# An antibody Fv against a bacterial peptidase M15A C-terminal domain-containing protein

Target: MGDLSPHFSRSEFVCKHCGMGAPVDRRLVDVLERIRAITGKPLVIVSGSRCIPHNRAVGGVPNSRHVAGQAADIAAERATGAQARAAGATGVGLKGPWAVHVDVRRTSPATWRY

Starting design: VH: QVQLQESGPGLVKPSETLSLTCTVSGFSISDGLWHWVRQAPGKGLEWLGVIFHNGFTIYNTPFTSRLTISVDTSKNQFSLKLSSVTAADTAVYYCARQDYDFSYHWGQGTLVTVSS VL: EIVLTQSPDFQSVTPKEKVTITCRASQSVYDNLHWYQQKPDQSPKLLIKHASTLESGIPSRFSGSGSGTDFTLTINSLEAEDAATYYCQQNLLTTITFGQGTKLEIK

This is the structural model for those sequences.
């Protein structure tokens, strides 16, 4: 039992540089829970919230949804892009068939490849 | 102990709507994923769709125009409506709970026959 | 759509023998392949999840193997109670599909 949801805790999303970062958007947590339910596989959060210095250091864009707590990068081989979109992710970044970035953007839904 | 029980009419006329309810006991409907699956006589299993407690649904593609799955949290029930039925929709209909450890609890199934 | 093709459709088997059932996917499902048992007039029962993980309460004579497109369910020493129809199921895509089934009968 996590402190954000049954399978996710805030500690999984904190900025790896400063240990804090923006609060995680509840919509993102809901999407991640649905992805986990659909696939039957635990998700591994590779990158959650980012403070501004860390976002710059990893080459993120200034308005990155990671800075706003609205995005997570997840390990490959857990969920397909189609599964992430079906779970309600509106931004999906792919590596091969795998969703490796999910976000809850309120703009037009987008899917891209790395 | 989780128990799921399907209920509804066993006979439905062609072109009408097939309507079933699954009553859940032993777990809150807020705790799990709620599936409908059917099996035509002598045939294999066919997945219809799944609903989360908050109403988020995913339907099998061939059924997206005819199928509605809904949840009533106050009654601890979820339901299926399949419109414009034909003889091809005759089947045993199962409801099932999936947990987060990818384990399932199935109802006993209920036969629905579509016939004039 | 991912089509799952099982082999054989039917097999008459002798108790205590080793039985294998295969499932072939029309495209890679990686390890997203699960096995179910259905006895006459009963609901399906999950045996194996994610290709090779035995479900709690299932006898150890059942095992699963494979990845990608080719999968096998093995019953190492068949019991009379194992007479049933067996289905593979994939959940790689949101559209879940099942194989056509393999019926085992006791000689």
């Amino acid at each position: 039992m996590g402190d954000l949801s049954p399978h996710f805790s805030r500690s999984e999303f904190v900025c790896k540089h400063c240990g804090m970062g923006a609060p995680v958007d509840r919509r993102l947590v809901d999407v991640l829970e649905r992805i986990r339910a659909i696939t039957g596989k635990p998700l591994v959060i590779v990158s959650g919230s980012r403070c501004i210095p860390h976002n710059r250091a990893v080459g993120g864009v200034p308005n990155s949804r990671h800075v706003a707590g609205q995005a997570a990068d997840i390990a490959a081989e857990r969920a397909t892009g189609a599964q992430a979109r079906a779970a309600g992710a509106t931004g999906v970044g792919l590596k091969g068939p795998w969703a490796v970035h999910v976000d809850v953007r309120r703009t037009s839904p987008a899917t891209w490849r790395y | 102990q989780v128990q799921l029980q399907e209920s509804g009419p066993g006979l439905v006329k062609p072109s009408e709507t097939l309507s079933l309810t699954c009553t859940v006991s032993g777990f809150s409907i807020s705790d799990g994923l709620w599936h409908w699956v059917r099996q035509a006589p002598g045939k294999g299993l066919e997945w219809l769709g799944v609903i989360f407690h908050n109403g988020f649904t995913i339907y099998n593609t061939p059924f997206t125009s005819r199928l509605t799955i809904s949840v009533d949290t106050s009654k601890n029930q979820f339901s299926l409506k399949l419109s414009s039925v034909t003889a091809a929709d005759t089947a045993v209909y199962y409801c099932a709970r999936q947990d987060y450890d990818f384990s399932y609890h199935w109802g006993q199934g209920t036969l629905v026959t579509v016939s004039s | 759509e991912i089509v799952l093709t099982q082999s054989p459709d039917f097999q008459s088997v002798t108790p205590k023998e080793k039985v294998t059932i295969t499932c072939r996917a029309s495209q890679s499902v990686y390890d997203n392949l699960h096995w179910y048992q259905q006895k006459p007039d009963q609901s399906p029962k999950l045996l194996i999840k994610h290709a090779s993980t035995l479900e709690s309460g299932i006898p150890s004579r059942f095992s699963g193997s494979g990845s990608g497109t080719d999968f096998t369910l093995t019953i190492n020493s068949l019991e009379a109670e194992d007479a049933a129809t067996y289905y593979c199921q994939q959940n790689l895509l949101t559209t879940i599909t099942f194989g056509q089934g393999t019926k085992l009968e006791i000689k």

The site centres on the target's Arg34–Lys41 stretch and a helix carrying Gln83 and Ala86, with Pro97 and Trp98 alongside. Heavy-chain loops mainly cover the Arg34–Ala37 side, and light-chain loops face Lys41, Gln83 and Trp98.

Structures and binding effects alike come from computed models of the complex, not from measurement. Numbering is sequential along each chain, and residues without a chain label are the target's. Each candidate is compared with its parent, the best design so far.

## The CDR3 loops and their neighbours

Q: What does heavy-chain Q98F/F102H do in CDR-H3?

A: Predicted affinity falls sharply, and no reliable binding pose emerges. In the parent, the glutamine hydrogen-bonds to the Ala37 backbone and the phenylalanine rests against Thr39 and Gly40. Q98F removes that hydrogen-bond donor, though either mutation could be responsible.

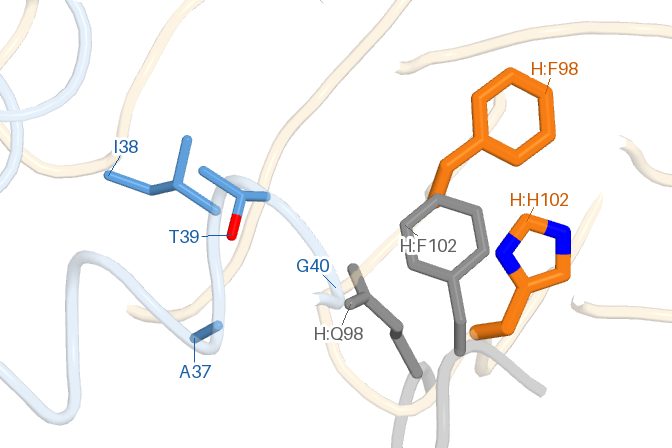
Heavy-chain Q98F/F102H near Ala37, Thr39 and Gly40, with old side chains gray, new ones orange and target residues blue. Dashes in these pictures mark polar contacts in a single prediction; the discussion ignores those that don't recur across predictions.

Q: How does light-chain N91E/L92I fare in CDR-L3?

A: The modelled interface deteriorates badly, leaving the pose uncertain. The asparagine bonds to the Ile38 backbone, the leucine contacts Thr80, and both backbones bond to Gln83. Glutamate cannot replace an amide as a donor, a plausible cause that this pair does not isolate.

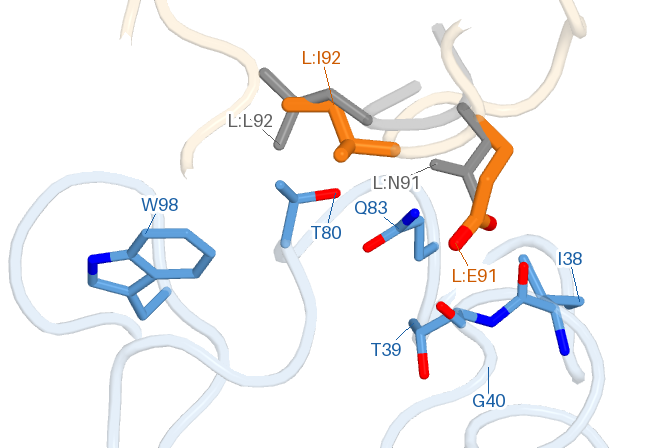
Light-chain N91E/L92I laid onto the parent's pose, near Ile38, Thr80 and Gln83.

Q: What follows from adding a hydroxyl with heavy-chain F102Y?

A: Predicted affinity is essentially unchanged, so the parent stays. Tyrosine keeps the Gly40 contact and loses the one with Thr39, suggesting that the latter contributes little.

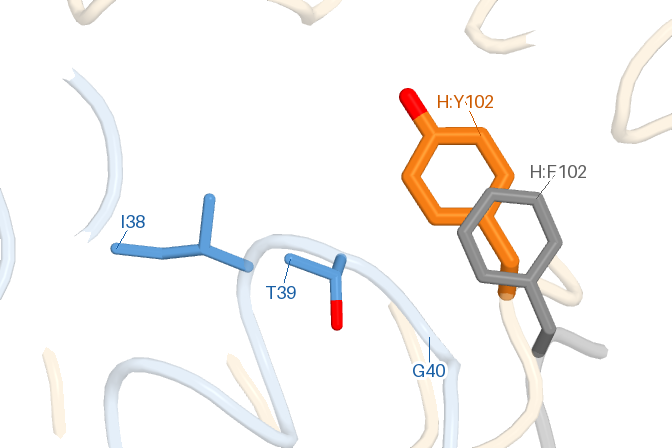
Heavy-chain F102Y beside Thr39 and Gly40.

Q: What happens when heavy-chain F56L accompanies light-chain Y30W?

A: Predicted affinity decreases greatly. The parent's CDR-H2 phenylalanine covers Arg34, Ala86 and Ala87, while its CDR-L1 tyrosine lies against Pro97 and Trp98. One side chain shrinks and the other grows, and the candidate has no dependable pose to show which matters.

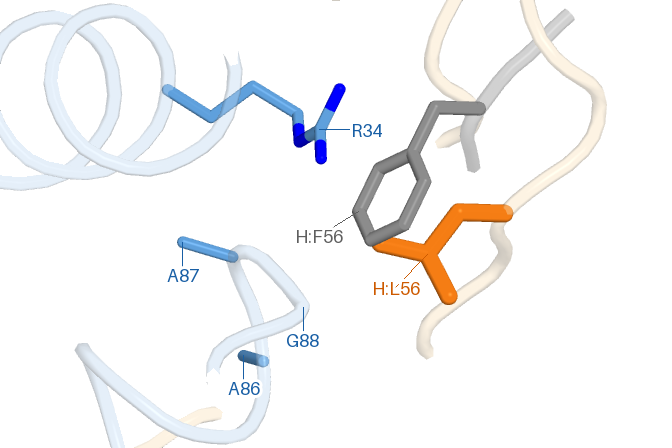
Heavy-chain F56L near Arg34, Ala86 and Ala87.

## CDR-L1 and CDR-H2

Q: What is the effect of light-chain N32Y in CDR-L1?

A: The modelled interface deteriorates severely. Asparagine only grazes Lys41, yet with tyrosine the antibody cannot be placed with confidence. Perhaps the ring's hydroxyl is poorly accommodated, but the contacts do not settle this.

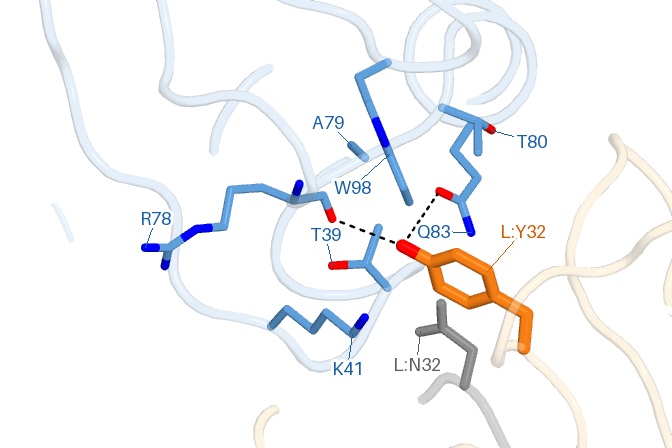
Light-chain N32Y among Lys41, Gln83 and Trp98.

Q: What does a negative charge in CDR-H2, heavy-chain N54D, bring?

A: Predicted affinity rises, and this candidate becomes the parent. A glancing contact with Arg34 turns into a salt bridge, which apparently outweighs repulsion from nearby Asp30. Heavy-chain Phe52 also takes over the Ile38 contact from heavy-chain Ile58.

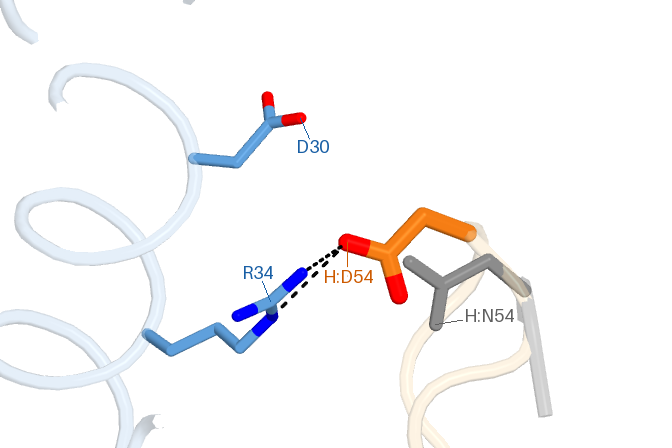
Heavy-chain N54D with Asp30 and Arg34.

Q: How does light-chain N32F/L93G compare?

A: The modelled interface improves, and both mutations carry forward. Phenylalanine trades the asparagine's hydrogen bond to Gln83, present in this parent, for packing against Thr39, Lys41, Gln83 and Trp98. The CDR-L3 glycine, like the leucine it replaces, hardly reaches the target. The ring is a plausible contributor, although the two effects are not separated.

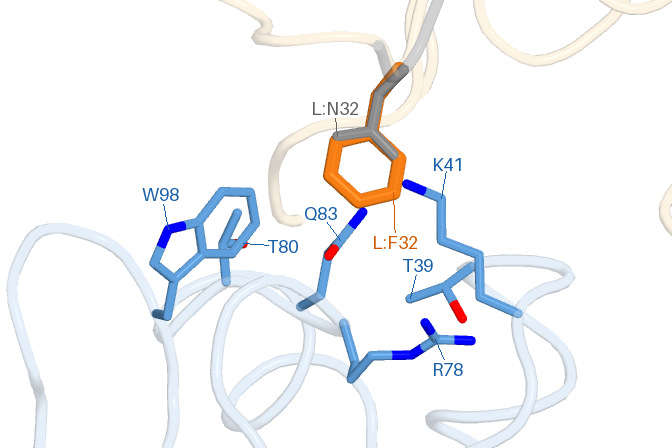
Light-chain N32F among Thr39, Lys41, Gln83 and Trp98.

Q: What results from heavy-chain D54N/F56G?

A: Predicted affinity falls steeply, with no trustworthy pose. The candidate gives up both the Arg34 salt bridge and the ring covering Arg34, Ala86, Ala87 and Gly88. Glycine may also loosen the loop.

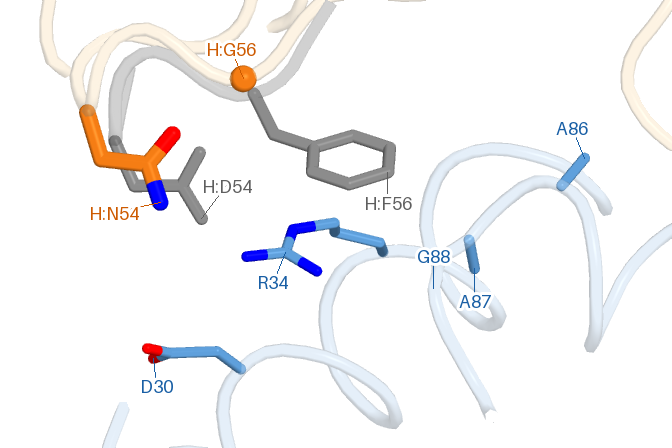
Heavy-chain D54N/F56G laid onto the parent's pose, near Arg34, Ala86 and Ala87.

Q: What does an aliphatic side chain do in light-chain F32L?

A: There is a large decrease in predicted affinity. Leucine merely brushes Lys41 and Gln83, and the packing against Thr39 and Trp98 disappears. Hydrophobicity alone seems insufficient here without the reach and flat face of phenylalanine.

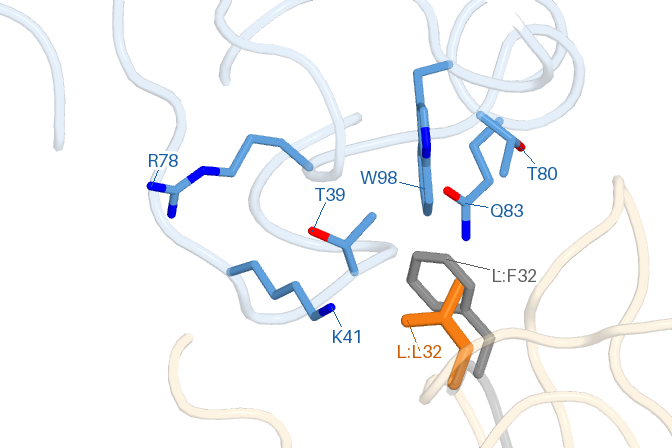
Light-chain F32L near Thr39, Lys41, Gln83 and Trp98.

## Around Thr80 and the Arg36–Gly40 stretch

Q: What comes of shortening a CDR-L3 side chain with light-chain L92A?

A: Predicted affinity increases, making this the new parent. Alanine keeps the backbone hydrogen bond to Thr80 but gives up leucine's packing there. Light-chain Tyr30 and Phe32 now both reach Thr80, suggesting that the smaller residue lets their rings settle closer. Light-chain Thr94 gains contact with Ala82, while heavy-chain Phe102 loses its packing against Gly40.

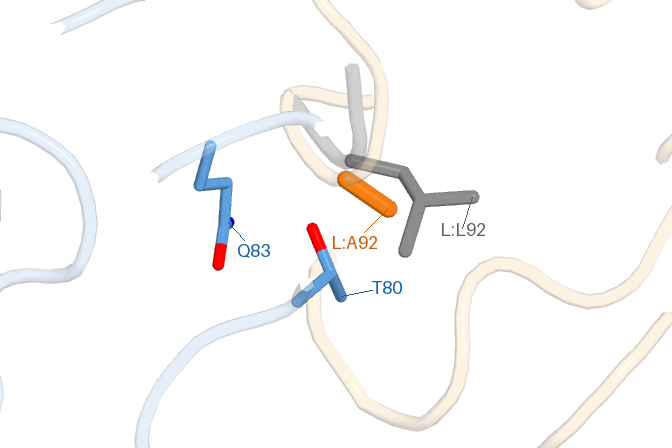
Light-chain L92A beside Thr80 and Gln83.

Q: How does light-chain F32R/A92L perform?

A: The modelled interface deteriorates sharply. Arginine retains contact with Lys41 and Trp98 and bonds to the Glu77 and Arg78 backbones, but it puts positive charge beside Lys41 and drops the ring's other contacts. Leucine returns to Thr80 as light-chain Tyr30 leaves it. The added hydrogen bonds evidently do not compensate.

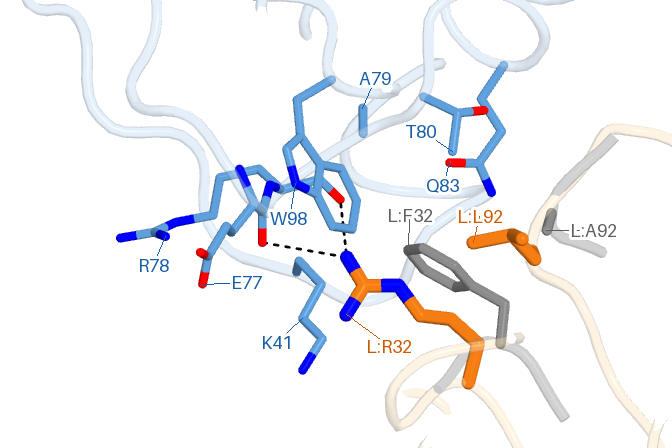
Light-chain F32R/A92L near Lys41, Glu77, Arg78 and Thr80.

Q: What difference does heavy-chain F102I make?

A: Predicted affinity holds steady, and the parent is retained. Isoleucine sits against Thr39 and Gly40, whereas the parent's ring only skims Ile38 and Gly40. Packing from this position again appears to count for little.

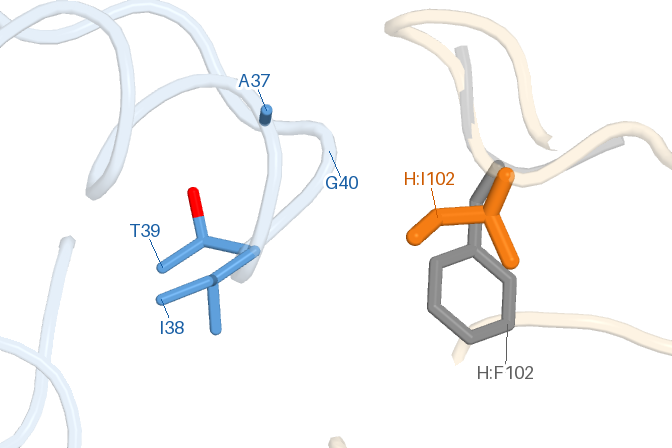
Heavy-chain F102I beside Ile38, Thr39 and Gly40.

Q: What happens when an amide becomes a carboxylate in light-chain N91D?

A: Predicted affinity falls heavily, and the pose becomes uncertain. Aspartate has nearly the shape of asparagine but cannot donate its hydrogen bond to the Ile38 backbone. A negative charge facing a carbonyl oxygen would explain this result and fit the earlier glutamate candidate.

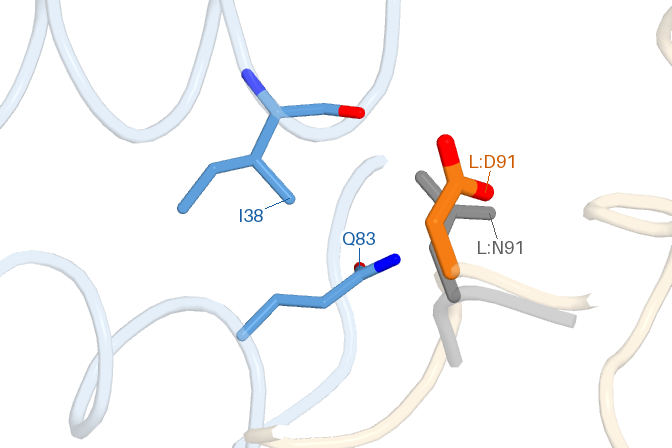
Light-chain N91D laid onto the parent's pose, with Ile38 and Gln83.

Q: How does a larger CDR-H3 ring, heavy-chain Y100W, fare?

A: The modelled interface is about as good as before, and the mutation is not kept. Both rings lie against His7 and Ala37, and the backbone hydrogen bond to Arg36 persists. The extra bulk finds no new partner.

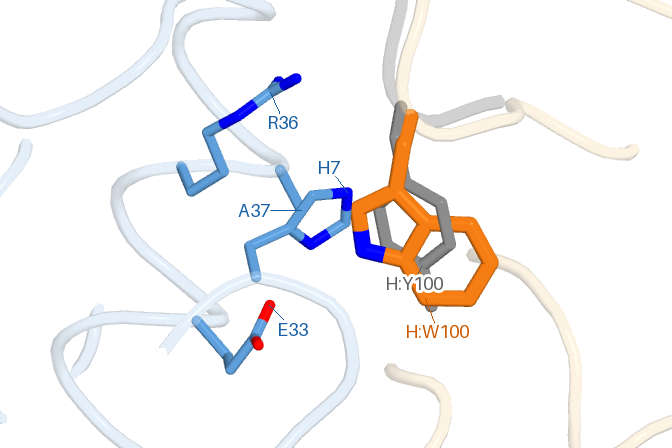
Heavy-chain Y100W near His7, Arg36 and Ala37.

Q: What does heavy-chain D101L do together with light-chain N91V?

A: Predicted affinity decreases. The CDR-H3 aspartate's salt bridge with Arg36 is lost, and leucine makes no lasting contact in its place. Valine preserves the backbone bond to Gln83 but lacks the amide that bonds to Ile38. Either loss could account for the decline.

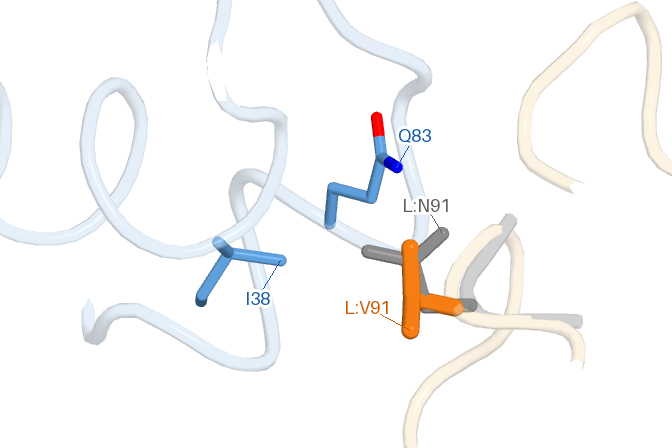
Light-chain N91V beside Ile38 and Gln83.

## The Ala82–Ala87 helix and its surroundings

Q: What follows from removing a methyl group with light-chain T94S?

A: Predicted affinity stays level, and the parent stands. Threonine rests on Ala82 and Ala86, which serine scarcely reaches, so this small CDR-L3 contact appears dispensable.

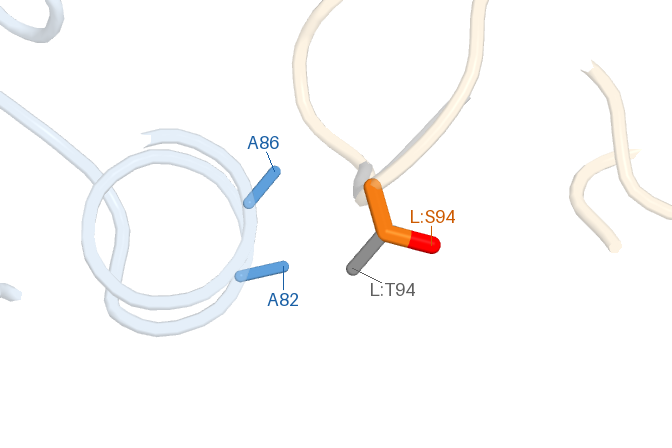
Light-chain T94S near Ala82 and Ala86.

Q: How does heavy-chain Q98R combine with light-chain F32N?

A: The modelled interface deteriorates. Arginine keeps the hydrogen bond to the Ala37 backbone and adds one to that of Ile38. Asparagine offers a bond to Gln83 in place of the ring's broad packing. Losing the ring is a likely cost, given light-chain F32L, but arginine's own effect is unknown.

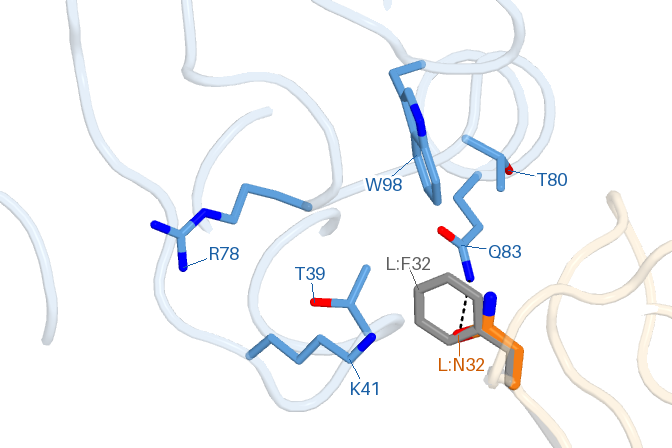
Light-chain F32N among Lys41, Thr80, Gln83 and Trp98.

Q: What is the outcome of heavy-chain F56L with light-chain T94E?

A: Predicted affinity is much the same, and neither mutation is adopted. Leucine holds Arg34 and Ala87 but releases Gly88, while glutamate holds Ala82 but releases Ala86. Heavy-chain Leu33 and Gln98 gain contacts with Ile38, possibly compensating. This tolerance casts suspicion on light-chain Y30W in the earlier pairing, although the parents differ.

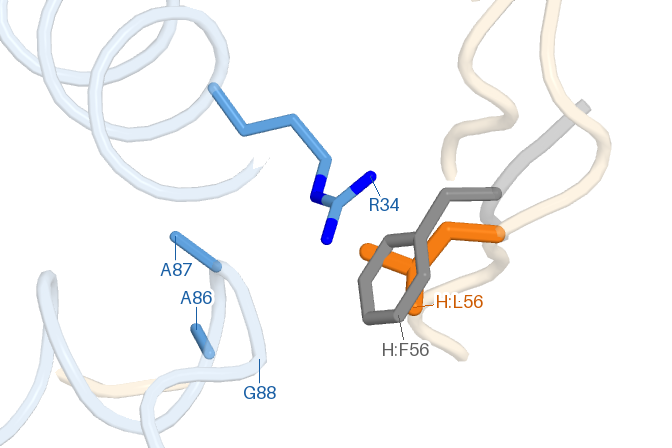
Heavy-chain F56L near Arg34, Ala87 and Gly88.

## What the target wants

The best design combines heavy-chain N54D with light-chain N32F/L92A/L93G. Its modelled interface is confidently placed and greatly improved over the start.

Final design: VH: QVQLQESGPGLVKPSETLSLTCTVSGFSISDGLWHWVRQAPGKGLEWLGVIFHDGFTIYNTPFTSRLTISVDTSKNQFSLKLSSVTAADTAVYYCARQDYDFSYHWGQGTLVTVSS VL: EIVLTQSPDFQSVTPKEKVTITCRASQSVYDFLHWYQQKPDQSPKLLIKHASTLESGIPSRFSGSGSGTDFTLTINSLEAEDAATYYCQQNAGTTITFGQGTKLEIK

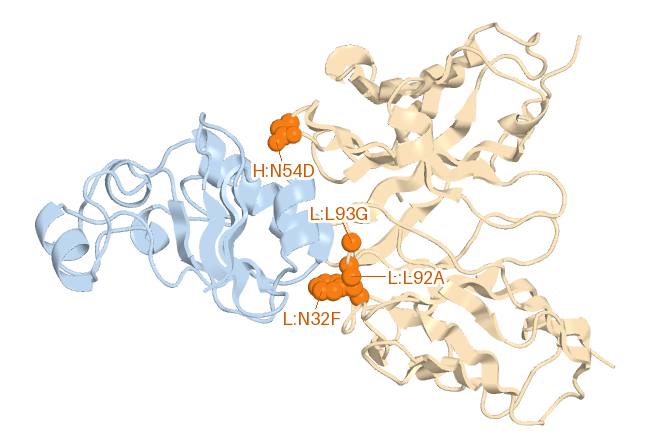
The whole final complex, with the target pale blue, the binder pale orange and side chains that differ from the start as orange spheres.

The predictions favor phenylalanine at light-chain position 32, spread across Thr39, Lys41, Thr80, Gln83 and Trp98, with a small alanine at light-chain position 92. They also favor aspartate at heavy-chain position 54 to pair with Arg34, and a neutral hydrogen-bond donor, light-chain Asn91, at the Ile38 backbone.

Heavy-chain Gln98 at the Ala37 backbone, heavy-chain Asp101 at Arg36, a hydrophobic side chain at heavy-chain position 56 and light-chain Tyr30 all look worth keeping, though each is tested only in paired mutations. Heavy-chain positions 100 and 102 and light-chain position 94 accept some substitutions without predicted gain.

The models disfavor an acid at light-chain position 91, and tyrosine, leucine or probably arginine at light-chain position 32. At both positions, even a close chemical relative of the preferred residue carries a large predicted cost.